# Redesigning an antibody Fv against a hemerythrin family protein

The binder covers a mostly helical surface of a hemerythrin family protein from a Rhodocyclaceae bacterium, where arginines and acidic residues mix with hydrophobic side chains. All structures and binding outcomes here come from computation, with nothing measured.

Target: MLINEWTPSLEIGVGEMDQDHRVLFDLLQRIQHADEQGDFEEAKRVLEELHGYTEWHFAREEALMRIHRYEFAAEHRDEHRRLSEQVAHMQDELAHDHLMPHDIATFMQRWLVNHIAGADRHAGEAIARSRSARERGTVNEAGRSD

Starting Fv: VH: QVQLQESGPGLVKPSETLSLTCTVSGFSINNQFVHWVRQAPGKGLEWLGVIVHDGETAYNTPFTSRLTISVDTSKNQFSLKLSSVTAADTAVYYCARLDHKGRDHWGQGTLVTVSS VL: EIVLTQSPDFQSVTPKEKVTITCRASQSVKTYLHWYQQKPDQSPKLLIKHASELMSGIPSRFSGSGSGTDFTLTINSLEAEDAATYYCQQDDDDPFTFGQGTKLEIK

Predicted complex (target, then binder):
């Protein structure tokens, strides 16, 4: 089958990002279900929701990477932007009947799995480490609490 | 429909703390983050900082000693406090989404005047 | 911090003319440069994101170009409603910074 369910092996250890990834996979499954039912209008509606949620998720990741001063934030953001540009192109092809909604969903699922396993995992480890350091340091920052 | 609305006192005395809230409606605060930006009368825009829903922040460097941005999820509100204000802190204060992902949105802004 | 310098600071223009506003960054911001319009007593409004991507609902007479350090906003046939202050803004690096603004007036 084209779209796989969420699995715990995709967890990266940052709760907000893990929750977003679960939502994205649920939306991908809903597109597959609509396609299996021949319901093109529902598939297009859920695809629009998936695209919107993906952009929100990217915004959250990028905000976290900026806040935690992640070293490779710029490269990670560029990767997000390349996906956004490709999806916009594919949606134009969909509007001209060159693609089906499930073609875009399959592409996005593939991209998402690779992105989680690579760039997101590296960022997640860095963010988790930064959070631990901030929690240890917040009361004892030089010049603030003394 | 998403809305951001700033509120707070319009007048603050020098050396006191400026305190504002940004009320969020039309979406769950649990998935949101906001930027704070200000604009002195007749002047340009100045970014103050950003907060995510879990309370984590980044501040513009000149403000790190005076600025606290916070969130109260039970009230769907983000807050800004700026301590030790002077006349230079007189501005319209905005809360905004500045992610440039197609859903950017600005509050209407609220003027705060610092005067004796 | 990345300084954005706009030119001109002010311009009085005749309707139907082409207007060009420039923004120069103190270091490369790639294409992470955005343009806002602000009318009196209003919040800023995003016109163009990522140097050249026109926002939905913005008239096609607006366009943007550039990358790296040099960027241009063009209004190709000025309308009276375009009288406003225009700002460039970058989010390539912290802190987010804005240009000083360009005020356009009609006549």
């Amino acid at each position: 089958m084209l779209i796989n369910e969420w699995t715990p092996s995709l967890e990266i250890g940052v709760g907000e990002m893990d929750q977003d990834h679960r939502v994205l996979f649920d939306l991908l499954q809903r597109i597959q279900h609509a396609d299996e039912q021949g319901d093109f209008e529902e598939a297009k509606r859920v695809l629009e929701e998936l695209h919107g949620y993906t952009e929100w998720h990217f915004a959250r990741e990028e905000a976290l990477m900026r806040i935690h001063r992640y070293e490779f934030a710029a490269e990670h953001r560029d990767e997000h932007r390349r996906l956004s540009e490709q999806v916009a192109h594919m949606q134009d092809e969909l509007a001209h009947d060159h693609l089906m909604p499930h073609d875009i969903a399959t592409f996005m699922q593939r991209w998402l799995v690779n992105h989680i396993a690579g760039a997101d995992r590296h960022a997640g480890e860095a963010i988790a480490r930064s959070r631990s350091a901030r929690e240890r340091g917040t009361v004892n920052e030089a010049g603030r609490s003394d | 429909q998403v809305q951001l609305q700033e509120s707070g006192p319009g007048l603050v005395k020098p050396s006191e703390t400026l305190s504002l809230t940004c009320t969020v409606s039309g979406f769950s605060i649990n998935n949101q983050f906001v930027h704070w930006v200000r604009q002195a009368p007749g002047k340009g825009l100045e970014w103050l900082g950003v907060i995510v829903h879990d309370g984590e922040t980044a501040y513009n460097t000149p403000f790190t000693s005076r600025l606290t941005i916070s969130v109260d999820t039970s009230k769907n509100q983000f807050s800004l406090k700026l301590s030790s204000v002077t006349a230079a802190d007189t501005a319209v204060y905005y809360c905004a989404r500045l992610d440039h992902k197609g859903r950017d949105h600005w509050g209407q802004g609220t003027l705060v005047t610092v005067s004796s | 911090e990345i300084v954005l310098t706009q030119s001109p600071d002010f311009q009085s223009v005749t309707p139907k003319e082409k207007v060009t506003i420039t923004c120069r960054a103190s270091q490369s911001v790639k294409t992470y440069l955005h343009w806002y319009q602000q009318k009196p007593d209003q919040s800023p409004k995003l016109l163009i994101k990522h140097a050249s991507e026109l926002m939905s609902g913005i008239p096609s007479r607006f366009s943007g170009s550039g990358s790296g350090t040099d960027f241009t906003l063009t209004i190709n046939s000025l309308e009276a409603e375009d009288a406003a202050t225009y700002y460039c803004q970058q989010d390539d690096d912290d802190p987010f910074t804005f240009g000083q603004g360009t005020k356009l007036e009609i006549k």

Numbering is sequential along each chain. Binder residues carry a VH or VL prefix, and unprefixed residues belong to the target. Each round modifies the parent, the best design so far.

## Round 1: VH A58W and VL Y32A/D92Y

VH A58 in CDR-H2 rests against I67. VL Y32 touches R77 and hydrogen-bonds to D78, while VL D92 forms a salt bridge with R77. Predicted affinity falls sharply, and the parent stays. No reliable pose emerges, so lost contacts around R77 are only one possible cause.

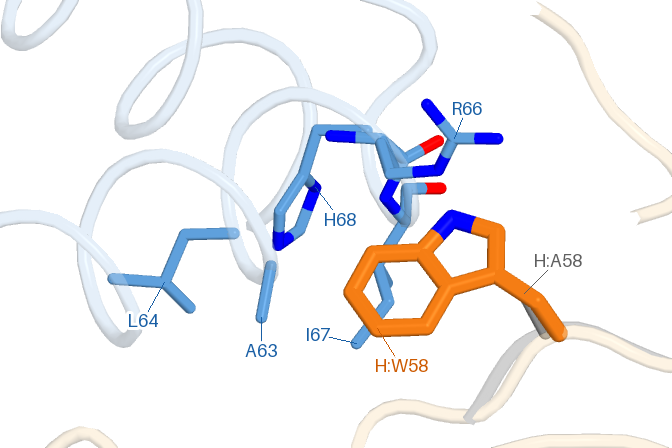
VH A58W overlaid on the parent's pose near R66, I67 and H68, with the old side chain gray, the new one orange and target residues blue. Only one of the repeated predictions is pictured each time, with dashes for its possible hydrogen bonds; only those that persist from model to model count as bonds in the text.

## Round 2: VH D99M and VL Y32H

VH D99 in CDR-H3 contacts A59, and VL Y32 in CDR-L1 engages R77 and D78. The pair is strongly disfavored by the calculation and is dropped. The binder cannot be placed with confidence, leaving the cause unresolved.

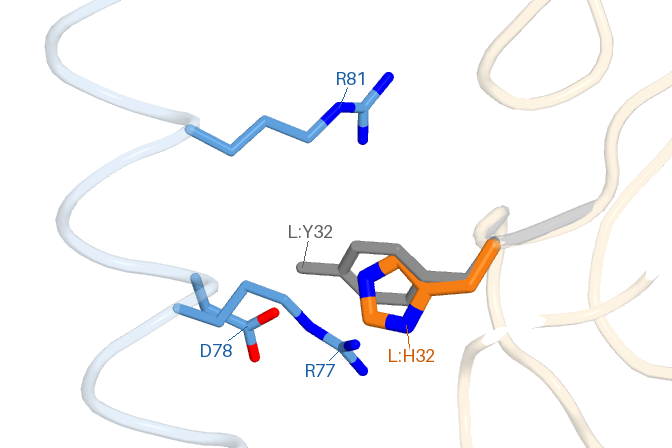
VL Y32H overlaid on the parent's pose beside R77, D78 and R81.

## Round 3: VH N31Y and VL E53T

VH N31 in CDR-H1 touches W56 and hydrogen-bonds to R60. VL E53 in CDR-L2 pairs with R81 but lies near acidic E85. A large predicted loss leaves the parent in place. The pose is uncertain, though giving up polar partners for both arginines may contribute.

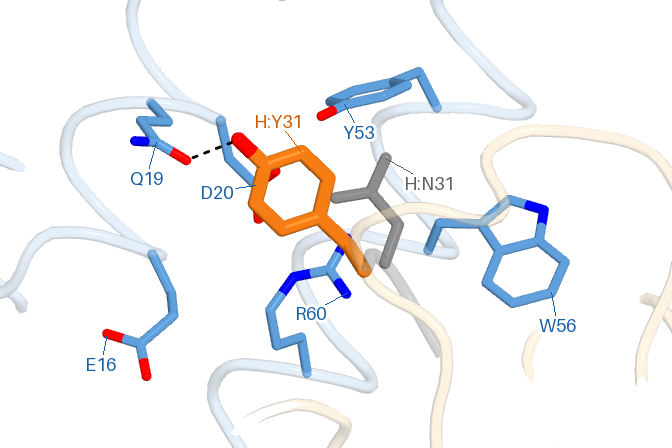
VH N31Y with nearby Q19, W56 and R60.

## Round 4: VH F33Y/A58F

VH F33 in CDR-H1 lies against A59, and VH A58 against I67. The variant underperforms in silico and is set aside. Both contacts persist and VH F58 also reaches R69, so the contacts do not explain the decline.

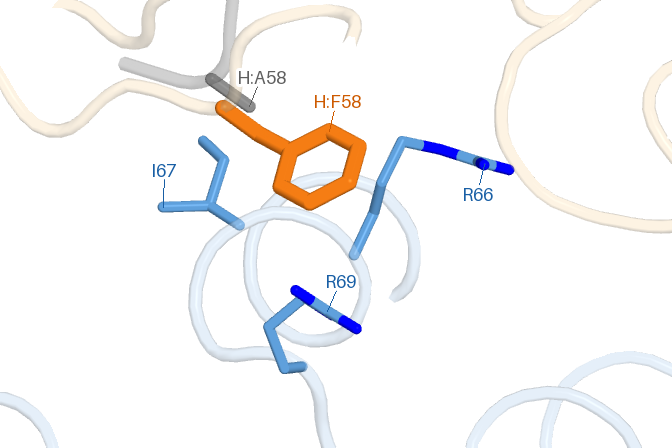
VH A58F beside R66, I67 and R69.

## Round 5: VH D54N/H100Y

VH D54 in CDR-H2 forms a salt bridge with R131 but sits close to acidic E16. VH H100 in CDR-H3 has no steady contact. Predicted affinity rises, and this design becomes the parent.

VH N54 gives up the salt bridge and hydrogen-bonds to E16, while VH Y100 also lacks a steady partner. A neutral amide plausibly relieves repulsion from E16, although neither substitution is tested alone.

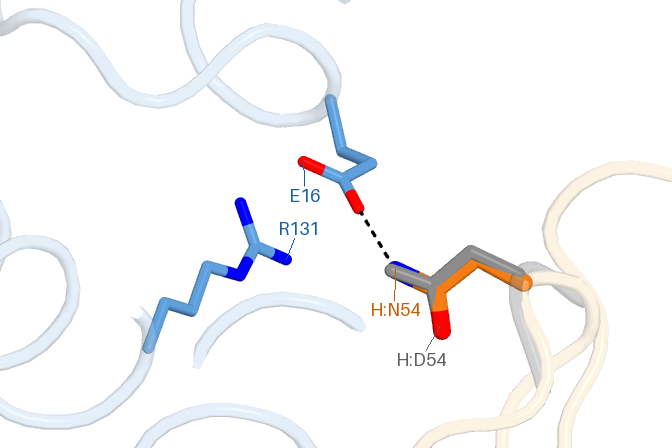
VH D54N with E16 and R131.

## Round 6: VH T57Y/K101T and VL D92W

VH T57 has a backbone hydrogen bond with R134. VH K101 in CDR-H3 touches F58 and A59 and pairs with E62, and VL D92 in CDR-L3 pairs with R77. The calculation disfavors the combination, which is discarded.

VH Y57 now touches D146, VH T101 meets E55, and VL W92 contacts A74 while keeping a backbone bond with R77. These contacts probably fail to compensate for the lost salt bridges.

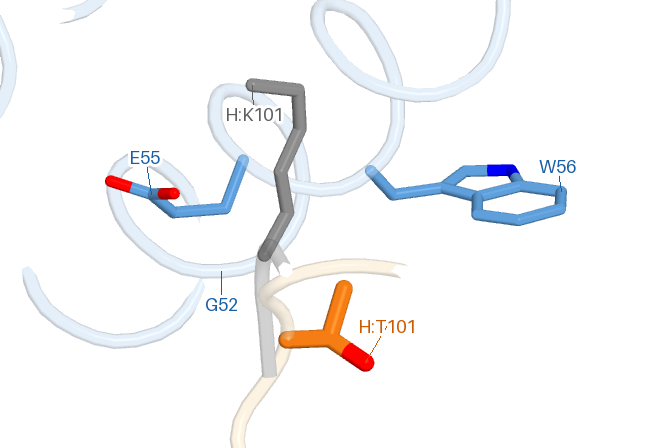
VH K101T near G52, E55 and W56, with the parent overlaid on the new pose.

## Round 7: VH N31V/N54D and VL D91E

VH N31 contacts R60, VH N54 bonds to E16, and VL D91 has a backbone hydrogen bond with R77. Predicted affinity drops steeply, so the parent is retained.

VH V31 only grazes W56, and VH D54 regains R131 along with its proximity to E16. VL E91 adds a backbone bond with R66 but approaches E62. Repulsion between acids and the loss of R60 are plausible contributors.

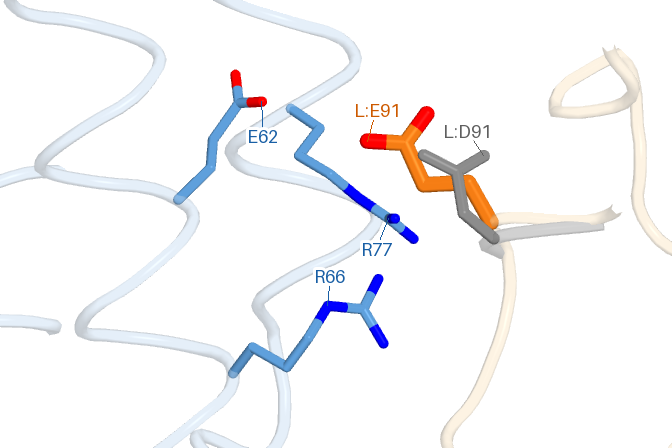
VL D91E among E62, R66 and R77.

## Round 8: VH A58Y and VL F96L

VH A58 contacts I67, and VL F96 in CDR-L3 leans on R66. Predicted affinity is essentially unchanged, and the parent stays. VH Y58 extends to R69, but VL L96 scarcely reaches R66 and VL T31 loses a hydrogen bond to R81. Gains and losses may cancel.

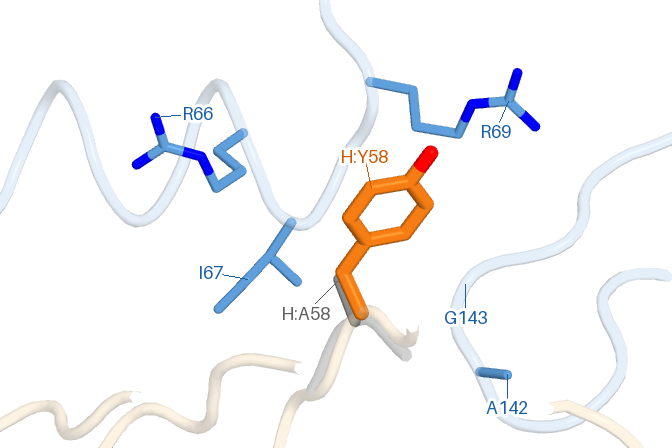
VH A58Y with R66, I67, R69, A142 and G143.

## Round 9: VH V52D/A58Y/L98I

VH V52 and VH A58 both touch I67, while VH L98 in CDR-H3 has no steady partner. The variant outperforms the parent in silico and replaces it.

VH Y58 spreads across R66, I67, R69 and A142. VH D52 keeps the I67 contact despite nearby E16, and VH I98 makes no steady contact. Broader tyrosine packing, this time with VL F96 intact, may help, but the substitutions cannot be credited separately.

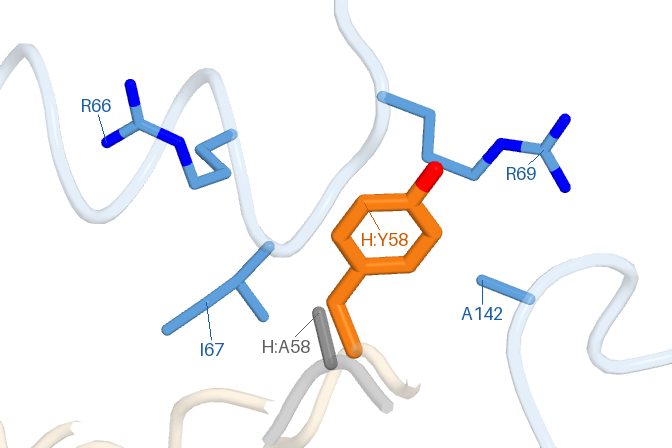
VH A58Y with R66, I67, R69 and A142.

## Round 10: VH D52Q/E56Q

Both CDR-H2 acids lie near E16. VH D52 touches I67, while VH E56 hydrogen-bonds to H68 and forms a salt bridge with R131. The predicted loss is large, and neither substitution is kept.

VH Q52 bonds to E16 and VH Q56 to H68 and R131, but the pose shifts and both VH V50 and VH Q52 come off I67. Charge pairing with R131 may matter more here than relieving repulsion.

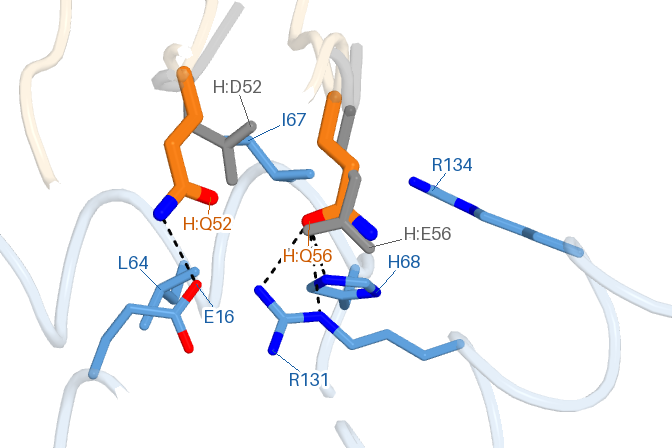
VH D52Q/E56Q with E16, I67, H68 and R131.

## Round 11: VH D52R/E56N

The same acids change, VH D52 beside I67 and VH E56 beside H68 and R131. This design underperforms heavily in silico and is dropped. There is no dependable pose, but a more positive loop might be poorly suited to R131.

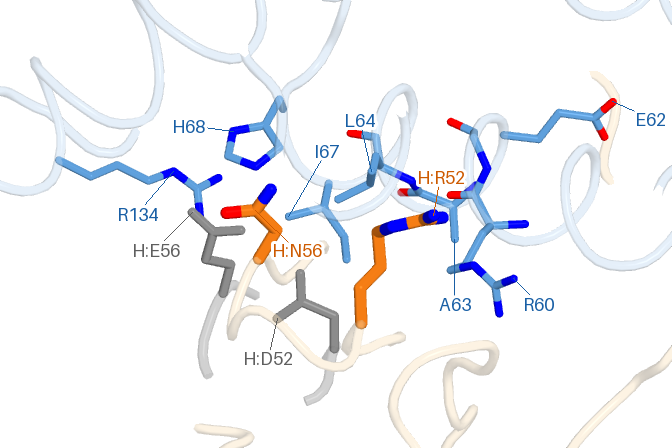
VH D52R/E56N overlaid on the parent's pose near L64, I67, H68 and R134.

## Round 12: VH T57I/D99L

VH T57 has its backbone bond with R134, and VH D99 touches A59. Predicted affinity falls, leaving the parent unchanged.

VH I57 only brushes I67, as VH L99 does W56 and A59. Contacts appear elsewhere with E55 and W56, but VH V50 and VH D52 lose I67. Looser packing there may account for the decline.

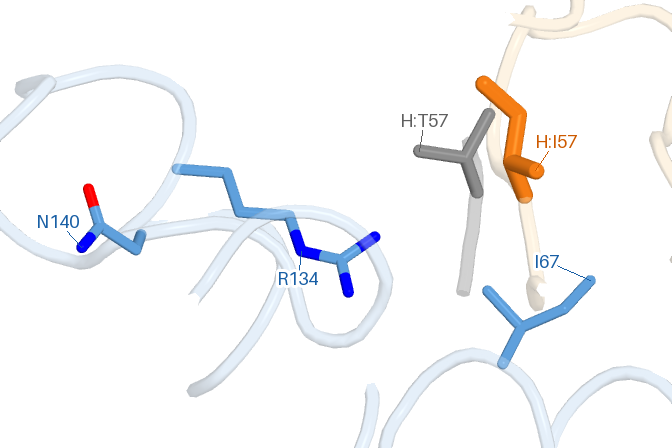
VH T57I with I67, R134 and N140.

## Round 13: VH N54G/E56K and VL F96Y

VH N54 bonds to E16, VH E56 engages H68 and R131, and VL F96 rests on R66. The calculation strongly disfavors the set, and it is discarded. No trustworthy pose is available, though reversing the charge opposite R131 is a reasonable suspect.

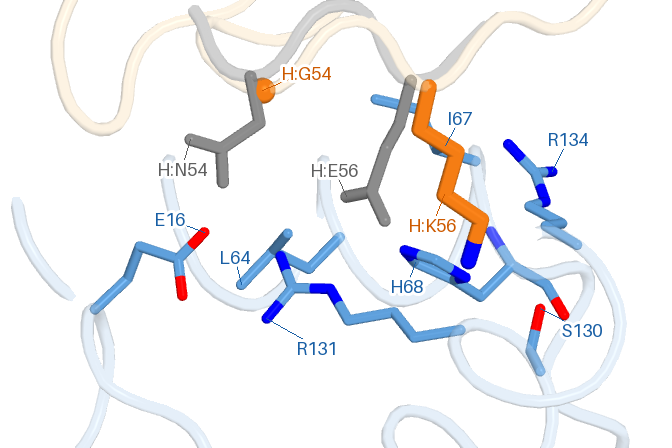
VH N54G/E56K overlaid on the parent's pose near E16, H68 and R131.

## Round 14: VH Q32G and VL M55Q

VH Q32 in CDR-H1 lies against W56, while VL M55 in CDR-L2 has no steady contact. The result is a predicted gain, and both substitutions are kept.

VH G32 just grazes R60, and VL Q55 still has no steady partner. Elsewhere, VH I98 settles against W56 and A59 and VH D52 pairs with R131, while some contacts with R60, R134 and A142 lapse. Removing a side chain may let the loops reseat, though the glycine's effect is not isolated.

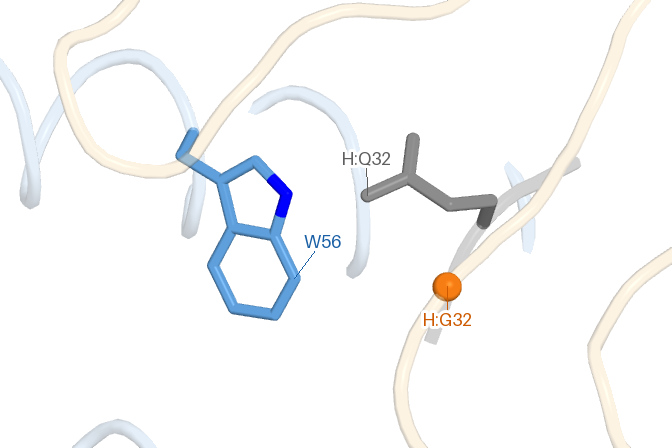
VH Q32G beside W56.

## The resulting design

The best design comes from round 14 and carries VH Q32G/V52D/D54N/A58Y/L98I/H100Y and VL M55Q. Its predicted affinity is far above that of the starting Fv, and its interface is modelled with confidence.

Final Fv: VH: QVQLQESGPGLVKPSETLSLTCTVSGFSINNGFVHWVRQAPGKGLEWLGVIDHNGETYYNTPFTSRLTISVDTSKNQFSLKLSSVTAADTAVYYCARIDYKGRDHWGQGTLVTVSS VL: EIVLTQSPDFQSVTPKEKVTITCRASQSVKTYLHWYQQKPDQSPKLLIKHASELQSGIPSRFSGSGSGTDFTLTINSLEAEDAATYYCQQDDDDPFTFGQGTKLEIK

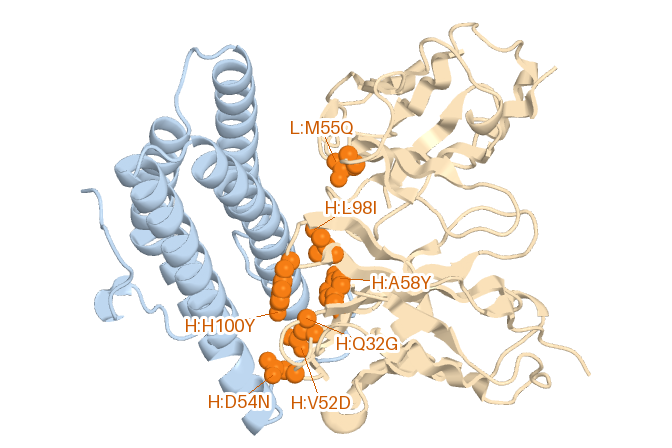
The final complex, with the target pale blue, the binder pale orange and side chains that differ from the start as orange spheres.

## What the target wants from a binder

The predictions favor a CDR-H2 that covers I67 and balances E16 against R131, with a neutral amide at VH 54 and acids at VH 52 and VH 56. VH V50 and VH Y58 supply packing, although aromatic bulk at VH 58 does not guarantee a predicted gain.

Around W56, A59 and R60, the favored design has hydrophobic or aromatic side chains at VH 33, VH 98 and VH 100, glycine at VH 32 and a hydrogen-bonding amide at VH 31. The light chain meets R66, R77 and R81 with acids (VL E53, VL D91, VL D94) and aromatic rings (VL Y32, VL H50, VL F96).

The calculation disfavors every tested variant that replaces VH N31, VH E56, VH D99, VL Y32 or VL D92, though always alongside other substitutions. The predictions chiefly caution against trading salt bridges for bulk and against removing the negative charge facing R131.